# Eighteen nanobody mutants against a putative zinc-finger

The target was a putative zinc-finger from Betaproteobacteria.

Target sequence: MMNCKQATRMVSAGLDRKLALSERLALRVHLFLCERCSNFARQSRFLRQAAQAAARRDKSDAER

Starting nanobody, numbered sequentially along the chain: QLQLVESGGGLVQAGGSLRLSCTASGFTIEMGWFRQGPGKEREFVASIIWFIGLTNYADSVKGRFTISRDNAKNTLYLQMNSLKSEDTAVYYCAATTDLGLTPELPEEEVDYWGKGTRVTVSS

Co-folded model of the target and the binder:
């Protein structure tokens, strides 16, 4: 059974690399059971999307 | 290539009910419903992880809408009760062959969209 420490680490790792389907499923079951980890996941994804959009624009410009 | 075929939209009076259906032509991991009201951004309504039946709902529809599946027919349902004028929108069936890292189905991770079915709630 995944604990909250493992879940938050997995959320963070998933924003940097593609997690396996089995890892994603285990995480989603934990998020169903844990509102704190769900809130962490929502906030992390929102912030990461904004940062990734900015980084893609900067990288594109820099690689010219 | 996965196809999603929606049905069940229409005109209904406030307080009424409708049931939307969406049949998938192939394998999916998570399915759900989104909606886009007039002049609004498309928003998450509900989702279900197909294999385990785990559901999630937007706060605005909790207690009124129920998402469900028929695994044998590969069909997703959305039962909409106690409809309000704010529920007027085009409802889209959505599917992914992967899982997002949030409880809700993230729009940017949707792989397949239906064409949409219009629901109009009259006062």
């Amino acid at each position: 059974m995944m604990n909250c420490k493992q879940a938050t680490r997995m959320v963070s790792a998933g924003l940097d690399r593609k997690l396996a389907l089995s890892e994603r499923l285990a995480l989603r079951v934990h998020l169903f059971l844990c509102e704190r980890c769900s809130n962490f996941a929502r906030q992390s994804r929102f912030l990461r999307q904004a940062a990734q959009a900015a980084a893609r624009r900067d990288k594109s410009d820099a690689e010219r | 290539q996965l196809q999603l075929v929606e049905s069940g939209g229409g005109l209904v009076q406030a307080g009424g009910s409708l049931r939307l259906s969406c049949t998938a032509s192939g394998f999916t991991i998570e399915m759900g419903w989104f909606r886009q009201g007039p002049g609004k951004e498309r928003e998450f309504v509900a989702s279900i992880i197909w294999f385990i039946g785990l559901t999630n709902y937007a706060d605005s529809v909790k207690g009124r809408f129920t998402i469900s599946r028929d695994n044998a027919k590969n069909t997703l349902y959305l039962q909409m009760n106690s409809l309000k004028s704010e529920d007027t929108a085009v409802y889209y069936c959505a599917a992914t062959t992967d899982l997002g890292l949030t409880p809700e189905l993230p729009e940017e991770e949707v792989d397949y969209w239906g064409k949409g079915t219009r629901v109009t709630v009259s006062s």

All structures and effects described here came from computation, and none was measured in an experiment.

## 1. p.Glu109Asp

The replacement p.Glu109Asp, in the binder's CDR3 loop, improved predicted binding. Glu109 had made no consistent contact, whereas Asp109 formed a salt bridge with Arg45 on a target helix. The shorter side chain probably placed the same charge more usefully. Binder Leu54 also gained contact with target Arg28, and this mutant became the baseline.

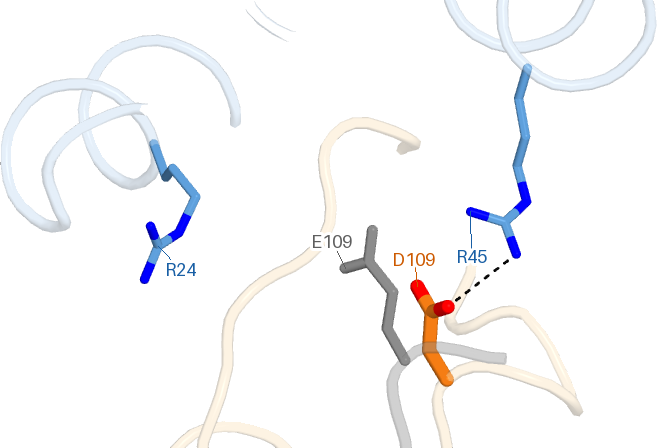
The p.Glu109Asp site, with the old side chain in gray, the new one in orange, and target Arg24 and Arg45 in blue. Only one of the repeated predictions is pictured each time, with dashes for its possible hydrogen bonds; the text follows the consensus of the predictions, so the two can differ.

## 2. p.Gly100Ile and p.Pro106Gly

With p.Gly100Ile and p.Pro106Gly in CDR3, computed binding went down sharply. In the baseline, the Gly100 backbone hydrogen-bonded to target Arg28, and Pro106 rested against target Arg45. The mutant could not be placed reliably. Crowding by isoleucine or extra flexibility from glycine could have been responsible.

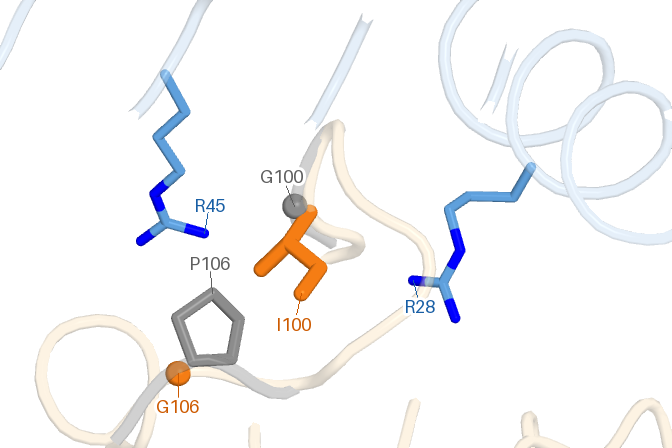
Replacements p.Gly100Ile and p.Pro106Gly, with target Arg28 and Arg45.

## 3. p.Gly100Ser and p.Pro106Glu

Predicted affinity was lower for p.Gly100Ser with p.Pro106Glu. Ser100 lost the backbone hydrogen bond and only grazed target Arg24, Arg28 and Arg45. Glu106 lay against target Arg45 as proline had, but formed no salt bridge despite its charge. Binder Ile29 gained contact with target Leu21, while binder Leu54 lost target Arg28.

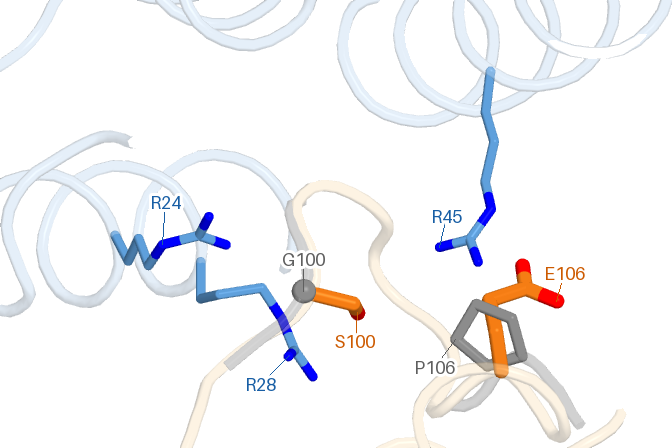
Replacements p.Gly100Ser and p.Pro106Glu, with target Arg24, Arg28 and Arg45.

## 4. p.Thr102Ile and p.Glu108Gln

Combining p.Thr102Ile and p.Glu108Gln in CDR3 reduced predicted binding. Ile102 kept threonine's backbone hydrogen bond to target Arg28 and its packing against target Ala41 and Arg45. Neutral Gln108, however, lost glutamate's salt bridge to target Arg45 and hydrogen bond to target Gln49. That seemed the likelier cause, although the replacements were not separated. New packing against target Val29 and Leu31 did not compensate.

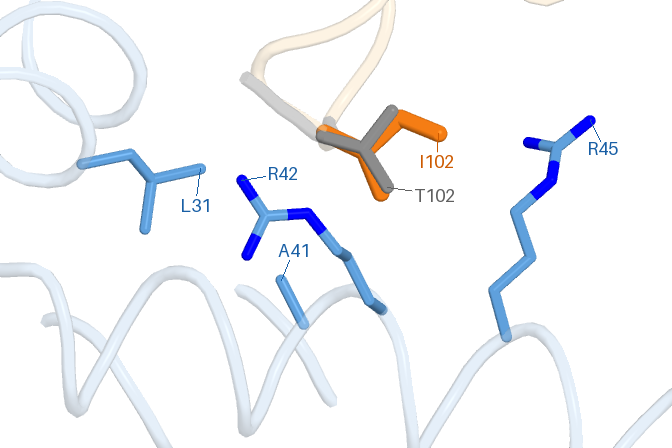
The p.Thr102Ile site, with target Leu31, Ala41, Arg42 and Arg45.

## 5. p.Glu108Tyr

On its own, p.Glu108Tyr lowered predicted affinity. Tyrosine leaned against target Gln49, but gave up the hydrogen bond to it and the salt bridge with target Arg45. An aromatic ring was apparently a poor exchange for a negative charge beside this arginine.

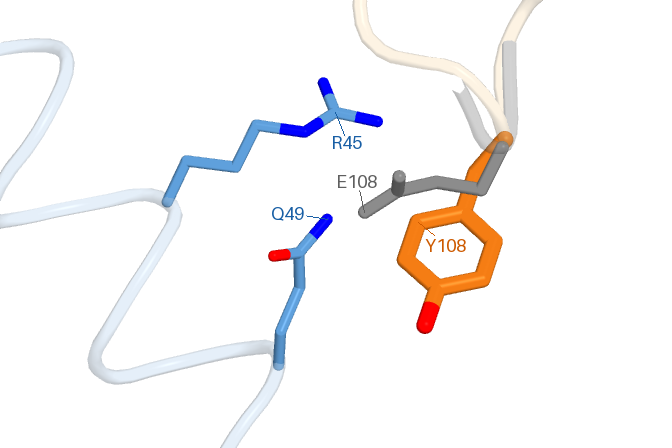
The p.Glu108Tyr site, with target Arg45 and Gln49.

## 6. p.Ile52Phe and p.Gly100Gln

Predicted binding was greatly reduced by p.Ile52Phe in CDR2 together with p.Gly100Gln. Ile52 had lightly brushed target Leu25 and Val29, and Gly100 had bonded to target Arg28 through its backbone. Both replacements added bulk, but no dependable model of the complex emerged to show whether either caused crowding.

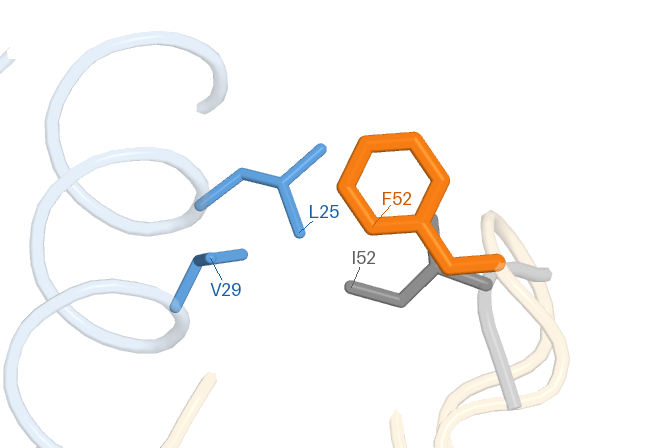
The p.Ile52Phe site, with target Leu25 and Val29.

## 7. p.Leu101Ile and p.Pro103Leu

Computed binding went down with the CDR3 pair p.Leu101Ile and p.Pro103Leu. Ile101 still touched target Gly14 and Leu27, but traded target Leu19 and Arg24 for Val11 and Leu15. Leu103 kept the backbone hydrogen bond to target Arg28 while shifting from target Ser38 and Arg42 to Leu31 and Phe32. Binder Leu54 lost contact with target Arg28. The new hydrophobic contacts apparently did not repay what was lost.

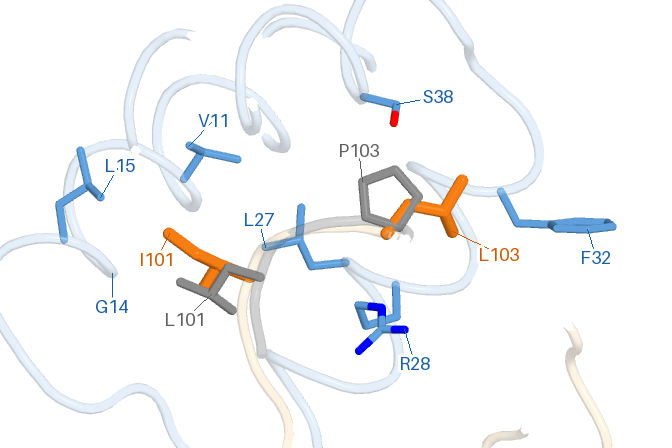
Replacements p.Leu101Ile and p.Pro103Leu, with target Val11, Gly14, Leu15, Leu27, Arg28, Phe32 and Ser38.

## 8. p.Glu30Ser

The CDR1 replacement p.Glu30Ser gave much lower predicted affinity. Glu30 had formed a salt bridge with target Arg28, which short, neutral serine could not reproduce, and the mutant had no convincing bound arrangement. The acid may have held that arginine in place for its hydrogen bonds to the CDR3 backbone.

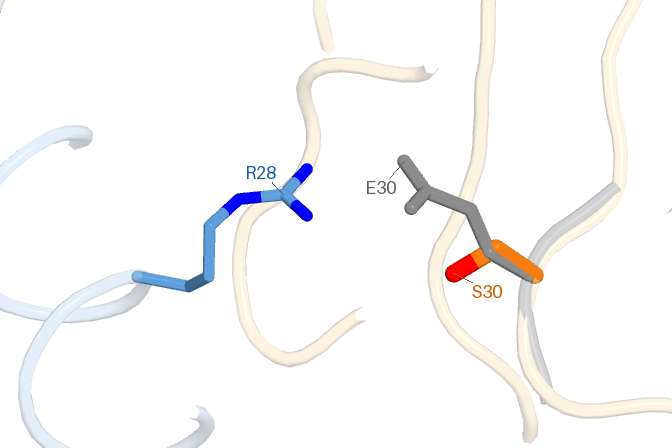
The p.Glu30Ser mutant laid onto the baseline's pose, with target Arg28.

## 9. p.Glu104Pro

Predicted binding was reduced by p.Glu104Pro in CDR3. Glu104 had packed against target Arg42 and formed a salt bridge with it. Proline instead contacted target Arg45, including through a backbone hydrogen bond. Nearby, binder Thr102 lost its backbone bond to target Arg28 and its packing against target Arg45. Despite some new packing elsewhere, the missing charge pair and rearranged loop probably cost more.

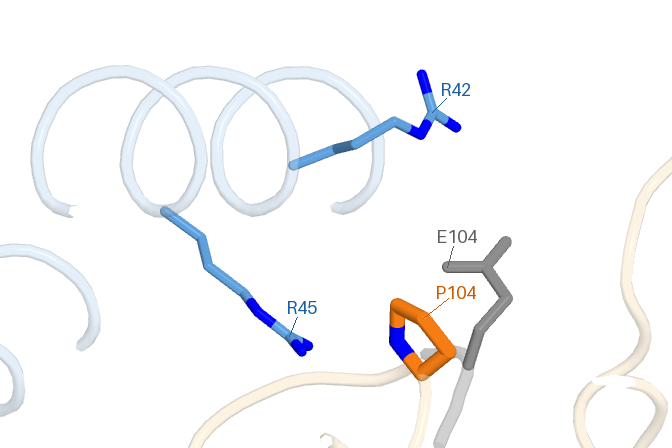
The p.Glu104Pro site, with target Arg42 and Arg45.

## 10. p.Pro103Leu

When p.Pro103Leu came alone, computed binding went down steeply. Pro103 had nestled against target Ser38 and Arg42, with its backbone bonded to target Arg28, and the mutant's position on the target was uncertain. Proline's ring likely helped shape the loop. The milder loss in mutant 7 suggested that Ile101 had partly cushioned this replacement.

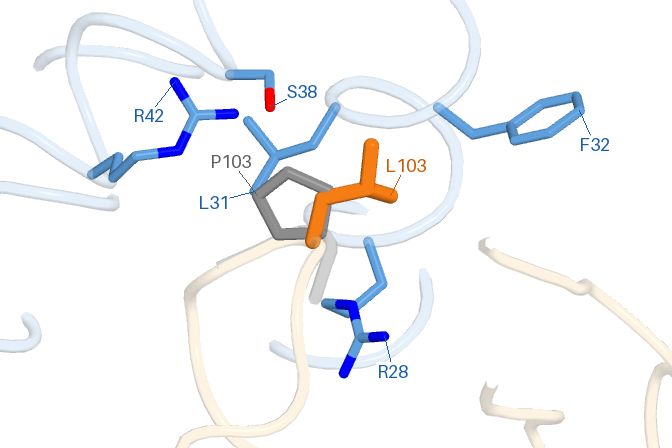
The p.Pro103Leu site, with target Arg28, Leu31, Phe32, Ser38 and Arg42.

## 11. p.Ile49Trp and p.Leu54His

Two CDR2 replacements, p.Ile49Trp and p.Leu54His, left predicted affinity far lower. Both original side chains had lain against target Arg28, and Leu54 also met target Phe32. No trustworthy complex was obtained. The bulk of tryptophan or the polarity of histidine may have suited this surface poorly.

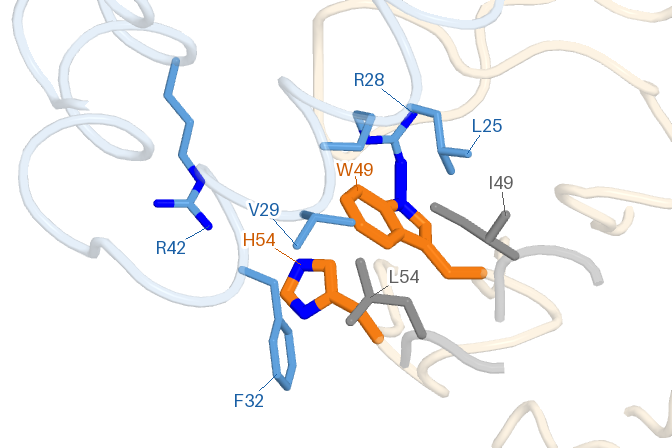
Replacements p.Ile49Trp and p.Leu54His, with target Leu25, Arg28, Val29, Phe32 and Arg42.

## 12. p.Glu104Arg and p.Pro106Gly

Pairing p.Glu104Arg with p.Pro106Gly strongly reduced predicted binding. Glu104 had paired with target Arg42, and Pro106 had touched target Arg45, but the mutant's contacts could not be established. Charge repulsion was a plausible cause, as was a loop loosened by glycine, which this mutant shared with mutant 2.

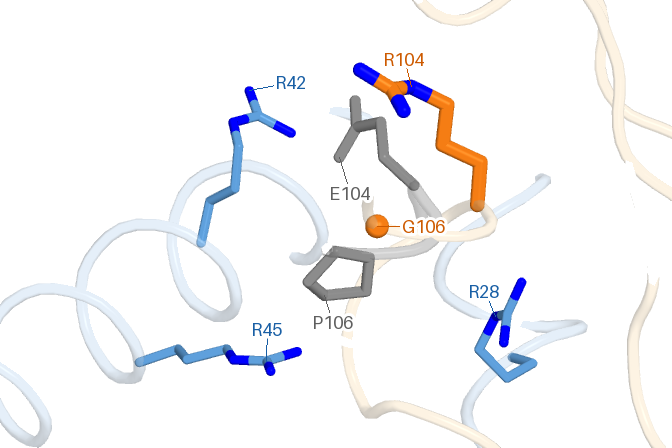
Replacements p.Glu104Arg and p.Pro106Gly, with target Arg28, Arg42 and Arg45.

## 13. p.Gly100Arg and p.Asp109Glu

Predicted affinity was much lower with p.Gly100Arg and the reversion p.Asp109Glu. Gly100 had bonded to target Arg28 and Asp109 to target Arg45, and the mutant found no reliable fit. Besides undoing the earlier gain, it put a large positive side chain near the target's arginines, which probably repelled it.

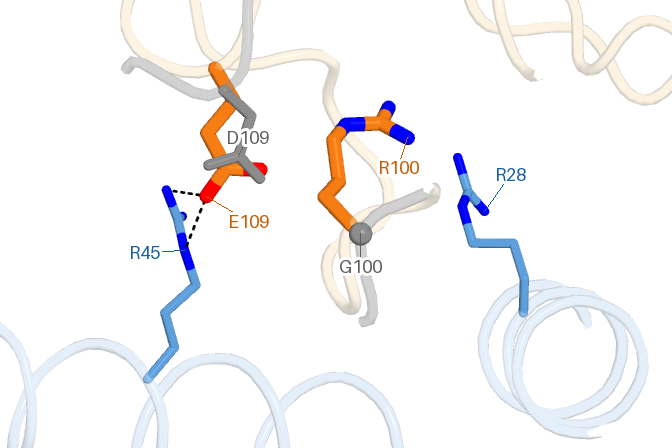
Replacements p.Gly100Arg and p.Asp109Glu, with target Arg28 and Arg45.

## 14. p.Glu108Trp

With p.Glu108Trp, computed binding went down. Tryptophan packed against target Arg45 and Gln49 and retained a hydrogen bond to the latter. However, the salt bridge disappeared, and binder Pro106 lost contact with target Arg45. Alongside the glutamine and tyrosine results, this pointed to charge as the valuable feature of Glu108.

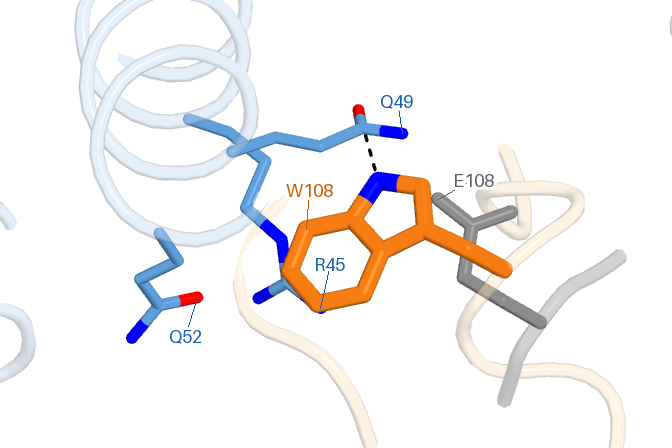
The p.Glu108Trp site, with target Arg45, Gln49 and Gln52.

## 15. p.Leu101Ile and p.Pro106Tyr

Predicted affinity was higher for p.Leu101Ile with p.Pro106Tyr. Ile101 kept target Gly14 and Leu27 and exchanged target Leu19 and Arg24 for Leu15. Tyr106 took over the packing against target Arg45, where an aromatic ring could interact favorably with the positive charge.

Binder Pro103 gained target Leu31, and binder Ile29 took over from Leu99 against target Leu21. Neither replacement was tested alone, so the credit could not be divided. Both entered the baseline.

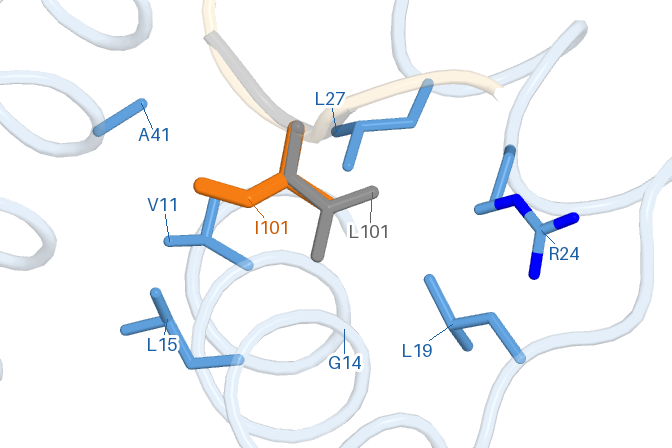
The p.Leu101Ile site, with target Val11, Gly14, Leu15, Leu19, Arg24, Leu27 and Ala41.

## 16. p.Gly100Ser and p.Leu105Pro

With p.Gly100Ser and p.Leu105Pro in CDR3, computed binding went up. Ser100 exchanged glycine's backbone bond to target Arg28 for a hydrogen bond to target Arg45. Binder Thr102 also gained a hydrogen bond to that arginine, and binder Leu99 regained target Leu21.

Neither Leu105 nor Pro105 made lasting contact, though proline may have stiffened the loop. Serine had been part of a loss in mutant 3, so its value may have depended on its neighbors. Both replacements were carried forward.

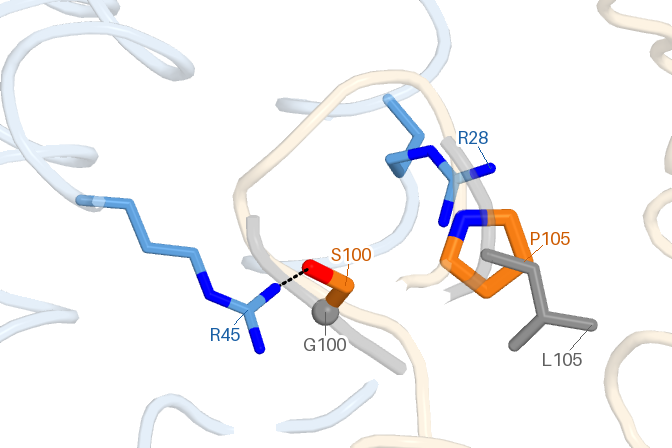
Replacements p.Gly100Ser and p.Leu105Pro, with target Arg28 and Arg45.

## 17. p.Leu54Ile and p.Glu104Ala

Together, p.Leu54Ile and p.Glu104Ala reduced predicted binding. Ile54 touched target Val29 and Phe32 just as leucine had. Ala104 lost the packing and salt bridge with target Arg42 and merely skimmed target Arg28. The missing acid was the likelier explanation, consistent with mutants 9 and 12.

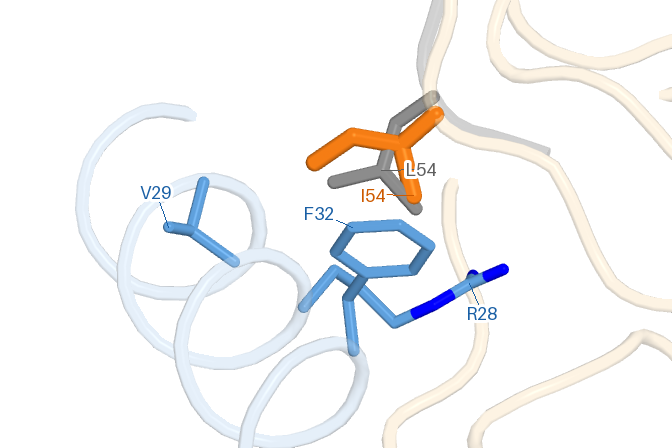
The p.Leu54Ile site, with target Arg28, Val29 and Phe32.

## 18. p.Ile49Leu and p.Leu99Ile

The replacements p.Ile49Leu in CDR2 and p.Leu99Ile in CDR3 made predicted affinity far lower. Ile49 had packed against target Leu25 and Arg28, which Leu49 scarcely reached. Ile99 preserved leucine's contacts with target Leu21, Arg24 and Leu25, including the backbone bond to Arg24, and added target Arg28. Looser packing at binder position 49 may have contributed, but the contacts did not explain so large a loss.

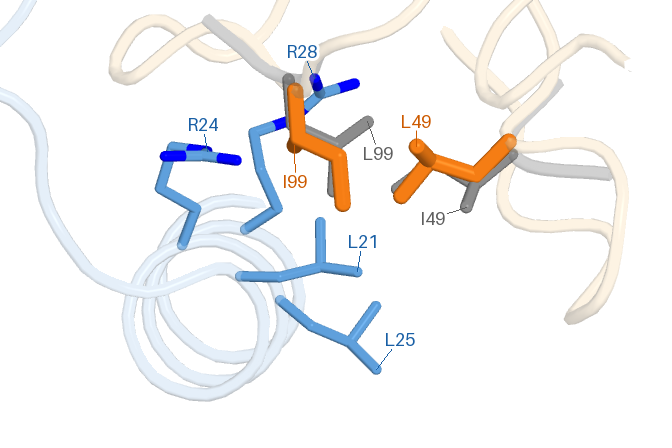
Replacements p.Ile49Leu and p.Leu99Ile, with target Leu21, Arg24, Leu25 and Arg28.

## The final design

Mutant 16 was the best overall, carrying p.Gly100Ser, p.Leu101Ile, p.Leu105Pro, p.Pro106Tyr and p.Glu109Asp. Its predicted binding was greatly improved over the starting nanobody, with moderate confidence in the modelled interface.

Final sequence: QLQLVESGGGLVQAGGSLRLSCTASGFTIEMGWFRQGPGKEREFVASIIWFIGLTNYADSVKGRFTISRDNAKNTLYLQMNSLKSEDTAVYYCAATTDLSITPEPYEEDVDYWGKGTRVTVSS

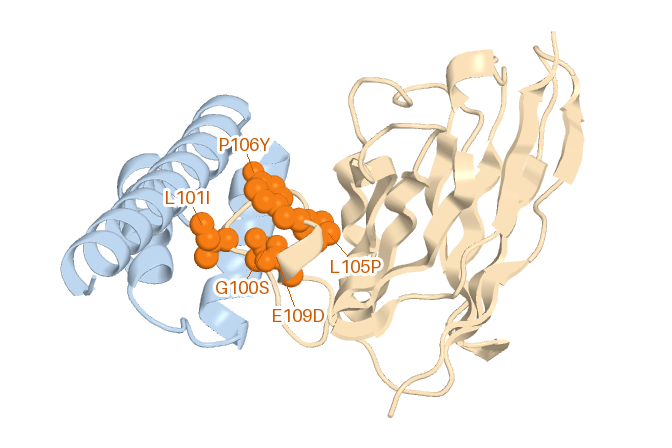
The final complex, with the target in pale blue, the binder in pale orange and side chains that differ from the start as orange spheres.

## What this target wants from a binder

The predictions favored acids facing the target's helical arginines: binder Glu30 at Arg28, Glu104 at Arg42, and Glu108 and Asp109 at Arg45. Target Arg45 also accommodated hydrogen bonds from binder Ser100 and Thr102 and packing from Tyr106.

They also favored aliphatic side chains at binder positions 29, 49, 52, 54, 99 and 101, covering the target's hydrophobic residues from Leu21 to Phe32. Proline was preferred to leucine at binder position 103, where the backbone, like that of Thr102, bonded to target Arg28.

The changes to avoid were removing the interface acids and trading away Pro103. Large residues at binder position 100, glycine at 106, aromatic replacements in CDR2 and the isomer swaps at 49 and 99 all accompanied large predicted losses, although each was seen only alongside another replacement.